# Side-chain swaps in a nanobody against CasB

The target is the CRISPR-associated protein CasB from Bifidobacterium: MANSYLAWARPRFARLQDGYLNGTYTRADLANLRNSFKKPCGSDPKASKWSLNGMDYRGYAKPTRMEQASWYAFGLYAYHQQGNQYKPMYKEGERFNKALRILADTGEDVDELYRKLLNTHNMQEAAPFCLRIIRLLNEHDIPLDHALLALDLARLNKPDSANMVRRDWSRLLD

The starting nanobody, numbered sequentially along its chain, is: DVQLVESGGGLVQPGGSLRLSCAASESLARIPKVAWYRQGPGEQRELVAVILRTGSIYYADSVKGRFTISRDNAKNMVYLLMSNLRPEDTAVYYCNRREDLPWGQGTQVTVSS

In silico complex, binder last:
Amino acid sequence: MANSYLAWARPRFARLQDGYLNGTYTRADLANLRNSFKKPCGSDPKASKWSLNGMDYRGYAKPTRMEQASWYAFGLYAYHQQGNQYKPMYKEGERFNKALRILADTGEDVDELYRKLLNTHNMQEAAPFCLRIIRLLNEHDIPLDHALLALDLARLNKPDSANMVRRDWSRLLD
Amino acid sequence: DVQLVESGGGLVQPGGSLRLSCAASESLARIPKVAWYRQGPGEQRELVAVILRTGSIYYADSVKGRFTISRDNAKNMVYLLMSNLRPEDTAVYYCNRREDLPWGQGTQVTVSS
């Protein structure tokens, strides 16, 4: 699952980014991904084109955990790159916990925001806080690997793995 | 909330110069990034120049070598010095720190013979 998702998702983030930075061909796609962030997963074909279409093991009646996480992560990438046509914000291998640490090291007052993120119970609760963090990362030009972020989000909806994700994220604090 | 207000636009002949100003209502030194954008008639808003608190500067290819962005934290001002102006530089110019925040009224630059 994790290797399959990364192999599918990382090229798509790279193509979205390349089309925006090197020709503006994906400008409308990024706008669609932003506008769809708060919509039900899979409800907008223009966003699904990037975040869902071609995934293995698609949900029948409801989205799978990985589908929902991918939906959020592509939207988060679109917000992360918004207004930035000069530096790539998708950077393969850059974990979310590293981005959080770099942001805190800038002197941004993020303690309460990070605490709220860590107190969420699932990815749906976490997503709005991730968006607030992404907007700050955008202001500081701090990149990350949004495919790895999608994996983290999916794990928040599994009790066995959610604590490991929160532990990893919490290592930002001193 | 921090307000950014544009000024300094006007009518200028090709080859001329103008300096645009972006005045911050609060301490500019705490703002990580300020960017100038422009929107020409019937066009979408496009990025022109960016200056980070760290001193890093980026320019769109279309203005590189002709425009200079700077910031003066003591005066809470960001400037865009535009030199060797061309008719295609005609636009309303905006400064903003993040695209999803409200845009100001902008300042009109018109380059015509």

Every structure and binding outcome here comes from computation rather than experiment.

Trial 1. After L52I and R98W, the binder is predicted to hold the target more loosely than the starting design, which serves as the template until a variant beats it. In CDR2, L52 only grazes target Y86 and D141. In CDR3, R98 forms a salt bridge with target E139 but also lies against the like-charged R135. The variant cannot be placed reliably on CasB, so its new contacts are unknown.

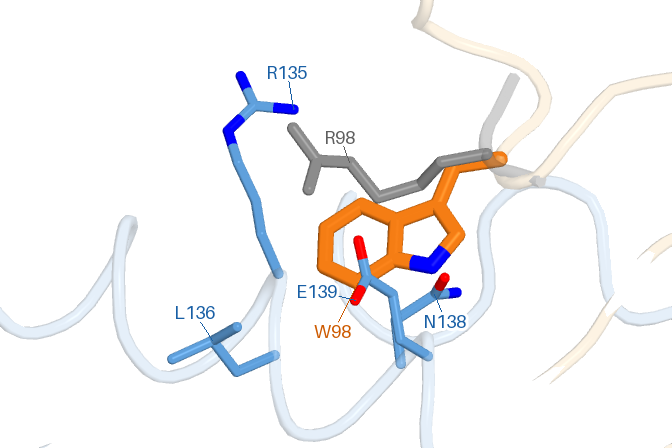
R98W is overlaid on the template's pose near target R135 and E139, with the old side chain gray, the new one orange and target residues blue. Throughout, dashed lines are the polar contacts of just the one model drawn; the description keeps to bonds found in a majority of the models.

Trial 2. The sequence containing Y58H and R98W is predicted to bind more loosely than the template. Y58 in CDR2 rests against target Y86, and histidine offers a smaller, more polar ring. Tryptophan again replaces a flexible, charged side chain with a rigid, neutral one. Without a dependable model of the complex, neither swap can be singled out.

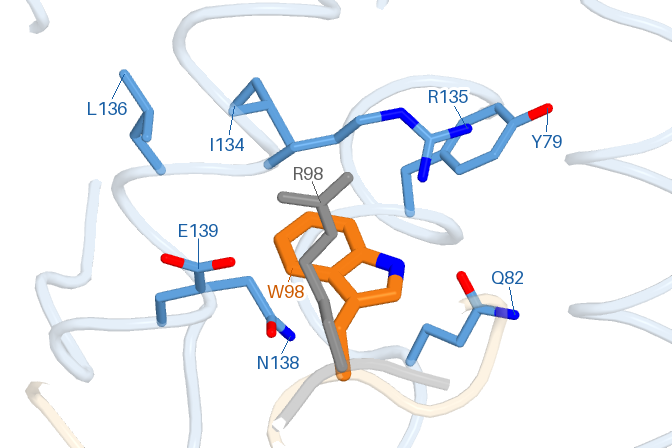
R98W is shown with target Q82, R135, N138 and E139.

Trial 3. What L52I and E99N do to predicted binding is weaken it. Isoleucine moves the branch of side chain 52 closer to the backbone, while asparagine shortens and neutralizes a CDR3 residue that leans on target Q82 and G83. The variant's placement is uncertain, and the old contacts do not explain the loss.

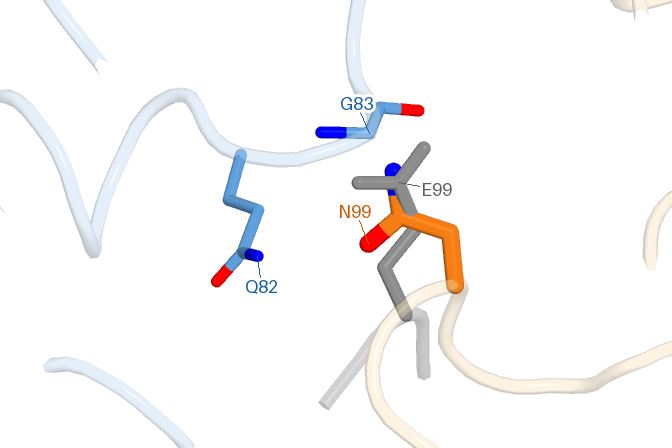
E99N is shown beside target Q82 and G83.

Trial 4. With P32Q and K33M in CDR1, the binder is predicted to underperform the template. P32 sits against target E139 and H140. K33 forms a salt bridge with target D141, touches E139, and hydrogen bonds to Y86 and the backbone of N138. No clear binding mode emerges. Methionine cannot reproduce lysine's polar bonds, a plausible cost, although glutamine may also contribute.

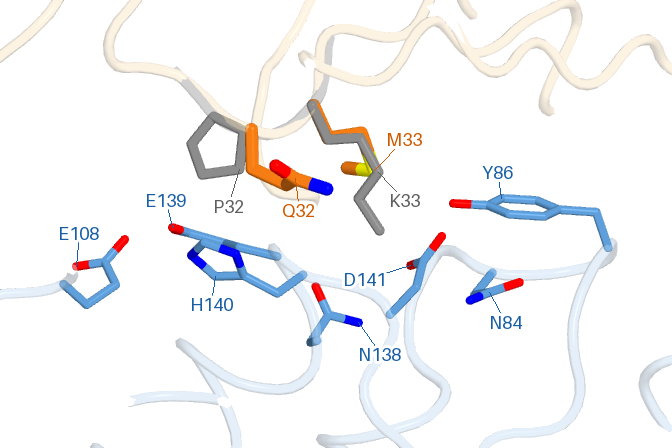
K33M and P32Q are overlaid on the template's pose near target Y86, N138, E139, H140 and D141.

Trial 5. In the P32K and E99K variant, the computed bond with the target is weaker than in the template. One lysine replaces the proline beside target E139 and H140, and the other reverses the charge beside Q82 and G83. Added positive charge might seem to suit a site with acidic residues, but the model settles on no arrangement that would show new salt bridges.

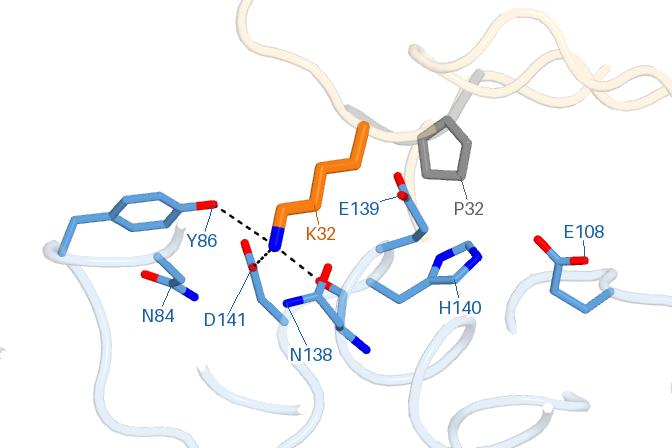
P32K is shown with target E108, E139, H140 and D141.

Trial 6. After P32A and D100Y, the binder is expected to grip CasB more loosely than the template does. Alanine trims the side chain facing target E139 and H140. Tyrosine puts a bulky, neutral ring where D100 in CDR3 pairs with target R135. That change could be costly, but the complex is too uncertain to show it.

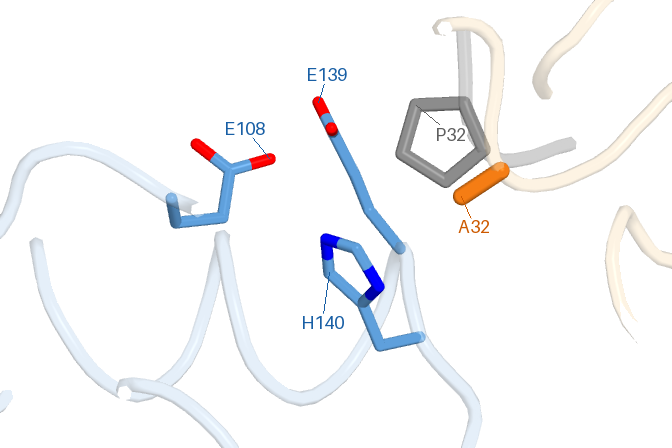
P32A is shown near target E108, E139 and H140.

Trial 7. The sequence containing V50Y and R97W binds more loosely in the prediction. V50 in CDR2 touches target Y86, and R97 in CDR3 makes a salt bridge with target E139. Two large rings may crowd these spots, and tryptophan cannot keep the charge pair, though there is no trustworthy structure to confirm either explanation.

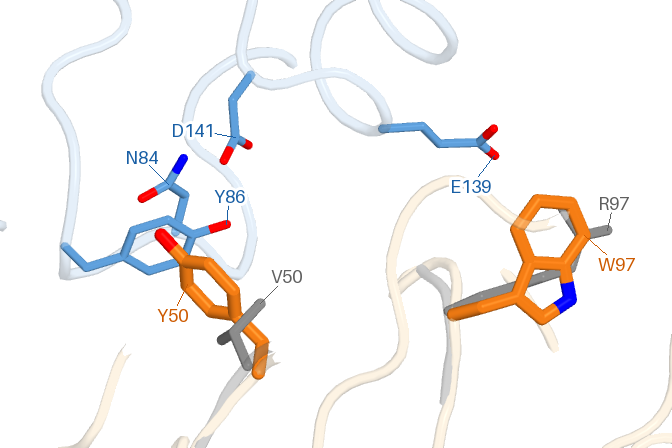
V50Y and R97W are overlaid on the template's pose near target Y86 and E139.

Trial 8. What R98W and E99N do together is strengthen predicted binding, and the variant becomes the template. Whereas R98 lies against target R135 and E139, W98 settles against G83, N84, Y86 and N138, with a hydrogen bond to N138. Where E99 simply touches target Q82 and G83, N99 hydrogen bonds to the Q82 backbone and to N138.

These gains, with relief from the repulsion between arginines, appear to outweigh losing the salt bridges of binder R98 and D100 and a hydrogen bond from framework Q44 to target R27. Both swaps have lost with other partners, which suggests that they may depend on each other.

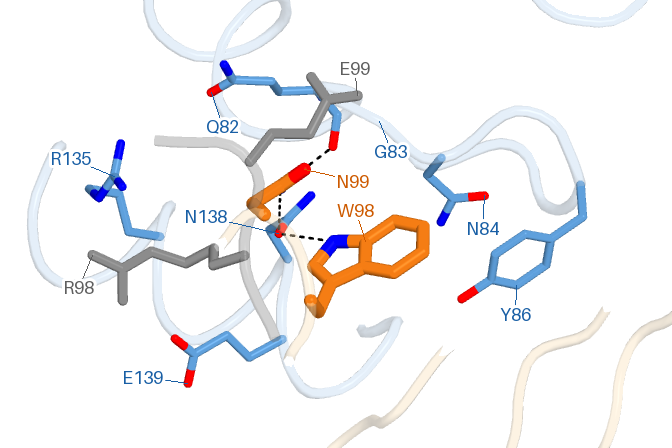
R98W and E99N are shown among target Q82, G83, N84, Y86, R135, N138 and E139.

Trial 9. With P32A and L52I in place, the binder is predicted to outperform the template, and both swaps carry forward. A32 keeps proline's contact with target H140 but leaves E139. I52 reaches target H140 as well as D141, where leucine touches only D141.

Other binder residues adjust. R53 trades a hydrogen bond to the target T106 backbone for a salt bridge with E108, T54 meets target T106, and W98 stops packing against N138 while keeping its hydrogen bond. A better-seated CDR2 may explain the gain. Both swaps appear in earlier losing pairs, so their value probably depends on the surrounding sequence.

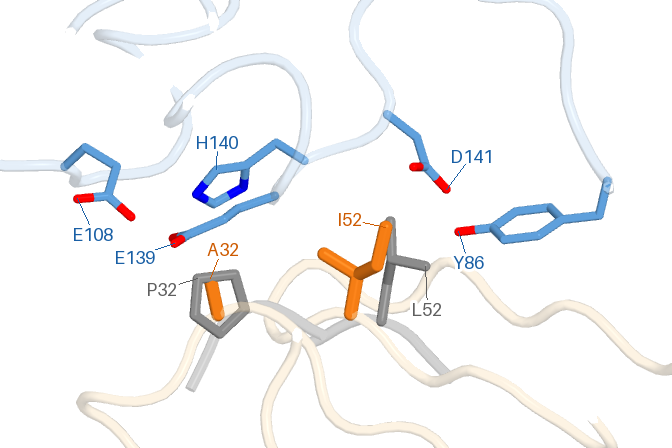
L52I and P32A are shown with target E108, E139, H140 and D141.

Trial 10. In the I52L and R53S variant, the modelled bond with the target is weaker than in the template. Leucine retains target D141 but loses H140. Serine, short and uncharged, gives up the salt bridge to target E108 and finds no lasting partner, while binder T54 slips off target T106. Undoing these CDR2 contacts likely accounts for the decline, though the two swaps cannot be separated.

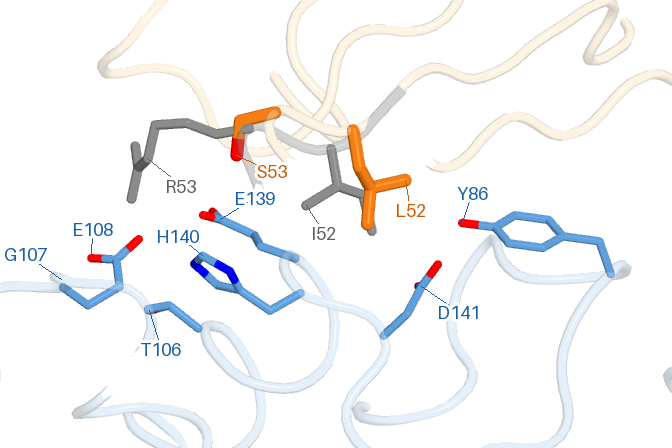
I52L and R53S are shown with target T106, E108, H140 and D141.

Trial 11. After T54L and Y58M, the binder is predicted to hold on far more loosely than the template. Leucine replaces a small polar side chain beside target T106 with a larger, greasy one, and methionine removes the ring that meets target Y86. Either could spoil the fit, but the variant has no reliable placement to inspect.

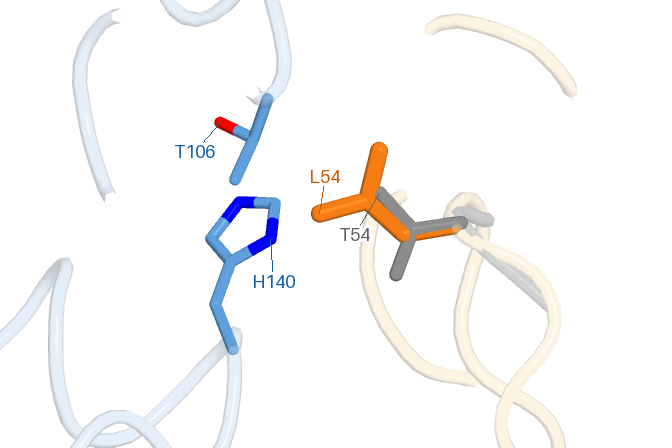
T54L is overlaid on the template's pose beside target T106 and H140.

Trial 12. The sequence containing Y58P and W98R is expected to bind much more loosely. Proline removes a ring from beside target Y86 and may distort the binder's backbone. Restoring arginine takes away the flat indole that covers target G83, N84 and Y86 and hydrogen bonds to N138. The new geometry is unresolved, but disturbing two partners of Y86 at once is a plausible cause.

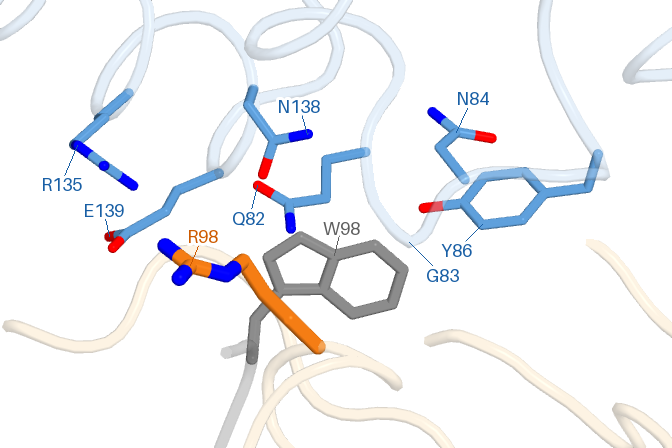
W98R is shown with target G83, N84, Y86, R135 and N138.

Trial 13. What K33F and I52W do to computed binding is weaken it sharply. Phenylalanine cannot supply lysine's hydrogen bonds to target Y86 and N138 or its salt bridge to D141. Tryptophan needs much more room than isoleucine beside target H140 and D141. Lost polar bonds and crowding are reasonable guesses, since no convincing complex emerges.

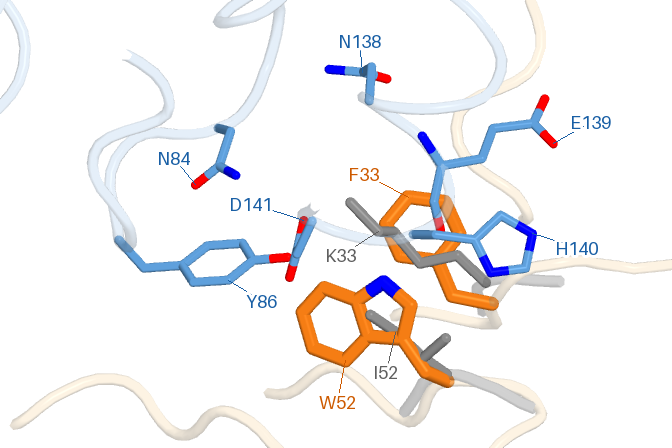
K33F and I52W are overlaid on the template's pose near target Y86, N138, H140 and D141.

Trial 14. With I52P and T54S in place, the binder is predicted to fall far short of the template. Proline constrains the backbone and offers less side chain to target H140 and D141. Serine keeps threonine's hydroxyl but drops its methyl group beside target T106. CDR2 may lose both shape and packing, although its new position cannot be established.

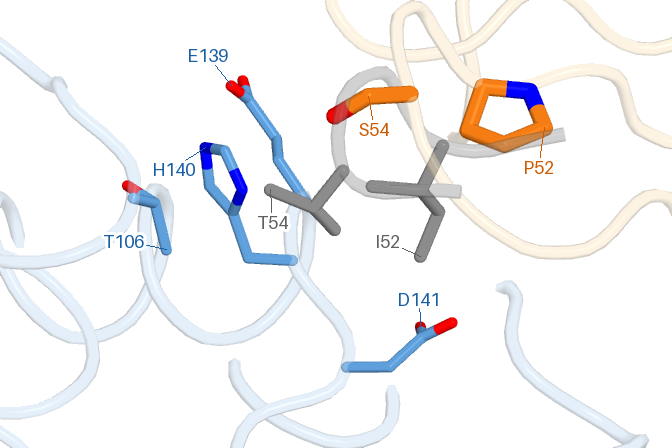
I52P and T54S are shown with target T106, H140 and D141.

Trial 15. In the T54E and Y58H variant, the predicted bond with the target is stronger, making this the new template. E54 keeps threonine's contact with target T106 and also reaches H140, touching it and forming a hydrogen bond. H58 rests against target Y86 as tyrosine does. Glutamate's length and hydrogen-bond acceptors offer a possible explanation, but the improvement belongs to the pair.

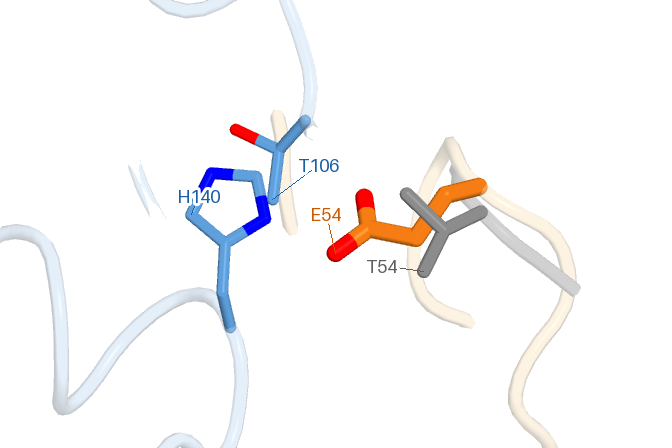
T54E is shown beside target T106 and H140.

Trial 16. After E54L and N99S, the binder's modelled hold is far looser than the template's. Leucine cannot hydrogen bond to target H140, and serine is probably too short to link the target Q82 backbone and N138 as asparagine does. These likely losses fit the outcome, though the variant's own contacts remain undetermined.

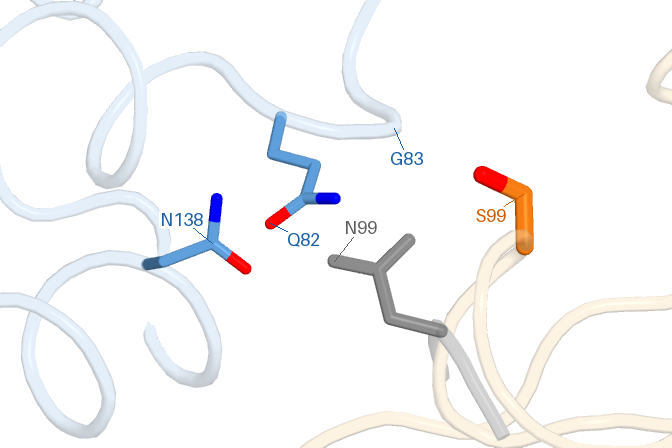
N99S is shown with target Q82, G83 and N138.

The best design comes from trial 15 and is predicted to bind far better than the start. It carries P32A, L52I, T54E, Y58H, R98W and E99N.

Its sequence is: DVQLVESGGGLVQPGGSLRLSCAASESLARIAKVAWYRQGPGEQRELVAVIIREGSIHYADSVKGRFTISRDNAKNMVYLLMSNLRPEDTAVYYCNRWNDLPWGQGTQVTVSS

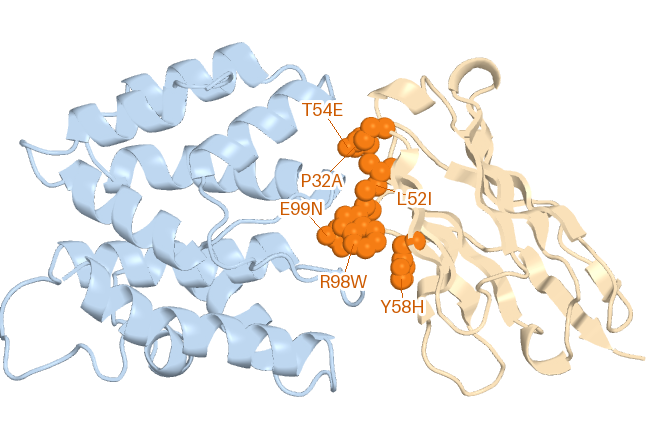
The whole final complex is shown with the target pale blue, the binder pale orange and the side chains that differ from the start as orange spheres.

For CasB, the predictions favor a binder that surrounds target Y86 and engages the nearby stretch from N138 to D141. Binder L47 in the framework and V50 provide aliphatic packing against Y86, joined by a ring at 58, histidine in the best design. In CDR3, the favored pair is a broad aromatic tryptophan at 98 and a neutral asparagine at 99, which together cover the target's Q82 to Y86 loop and hydrogen bond to N138.

Along the neighboring stretch, the models favor lysine at binder position 33 for its hydrogen bonds and its pairing with target D141. A small alanine at 32, a branched isoleucine at 52 and a hydrogen-bonding glutamate at 54 gather around target H140, while a positive arginine at 53 meets target E108.

The predictions discourage nonpolar replacements at 33, leucine at 54, proline at 52 or 58, large rings at 50 or 52, and shortening 53, 54 or 99 to serine. Each warning comes from paired swaps and is provisional, because a swap that loses in one combination can be part of a gain in another.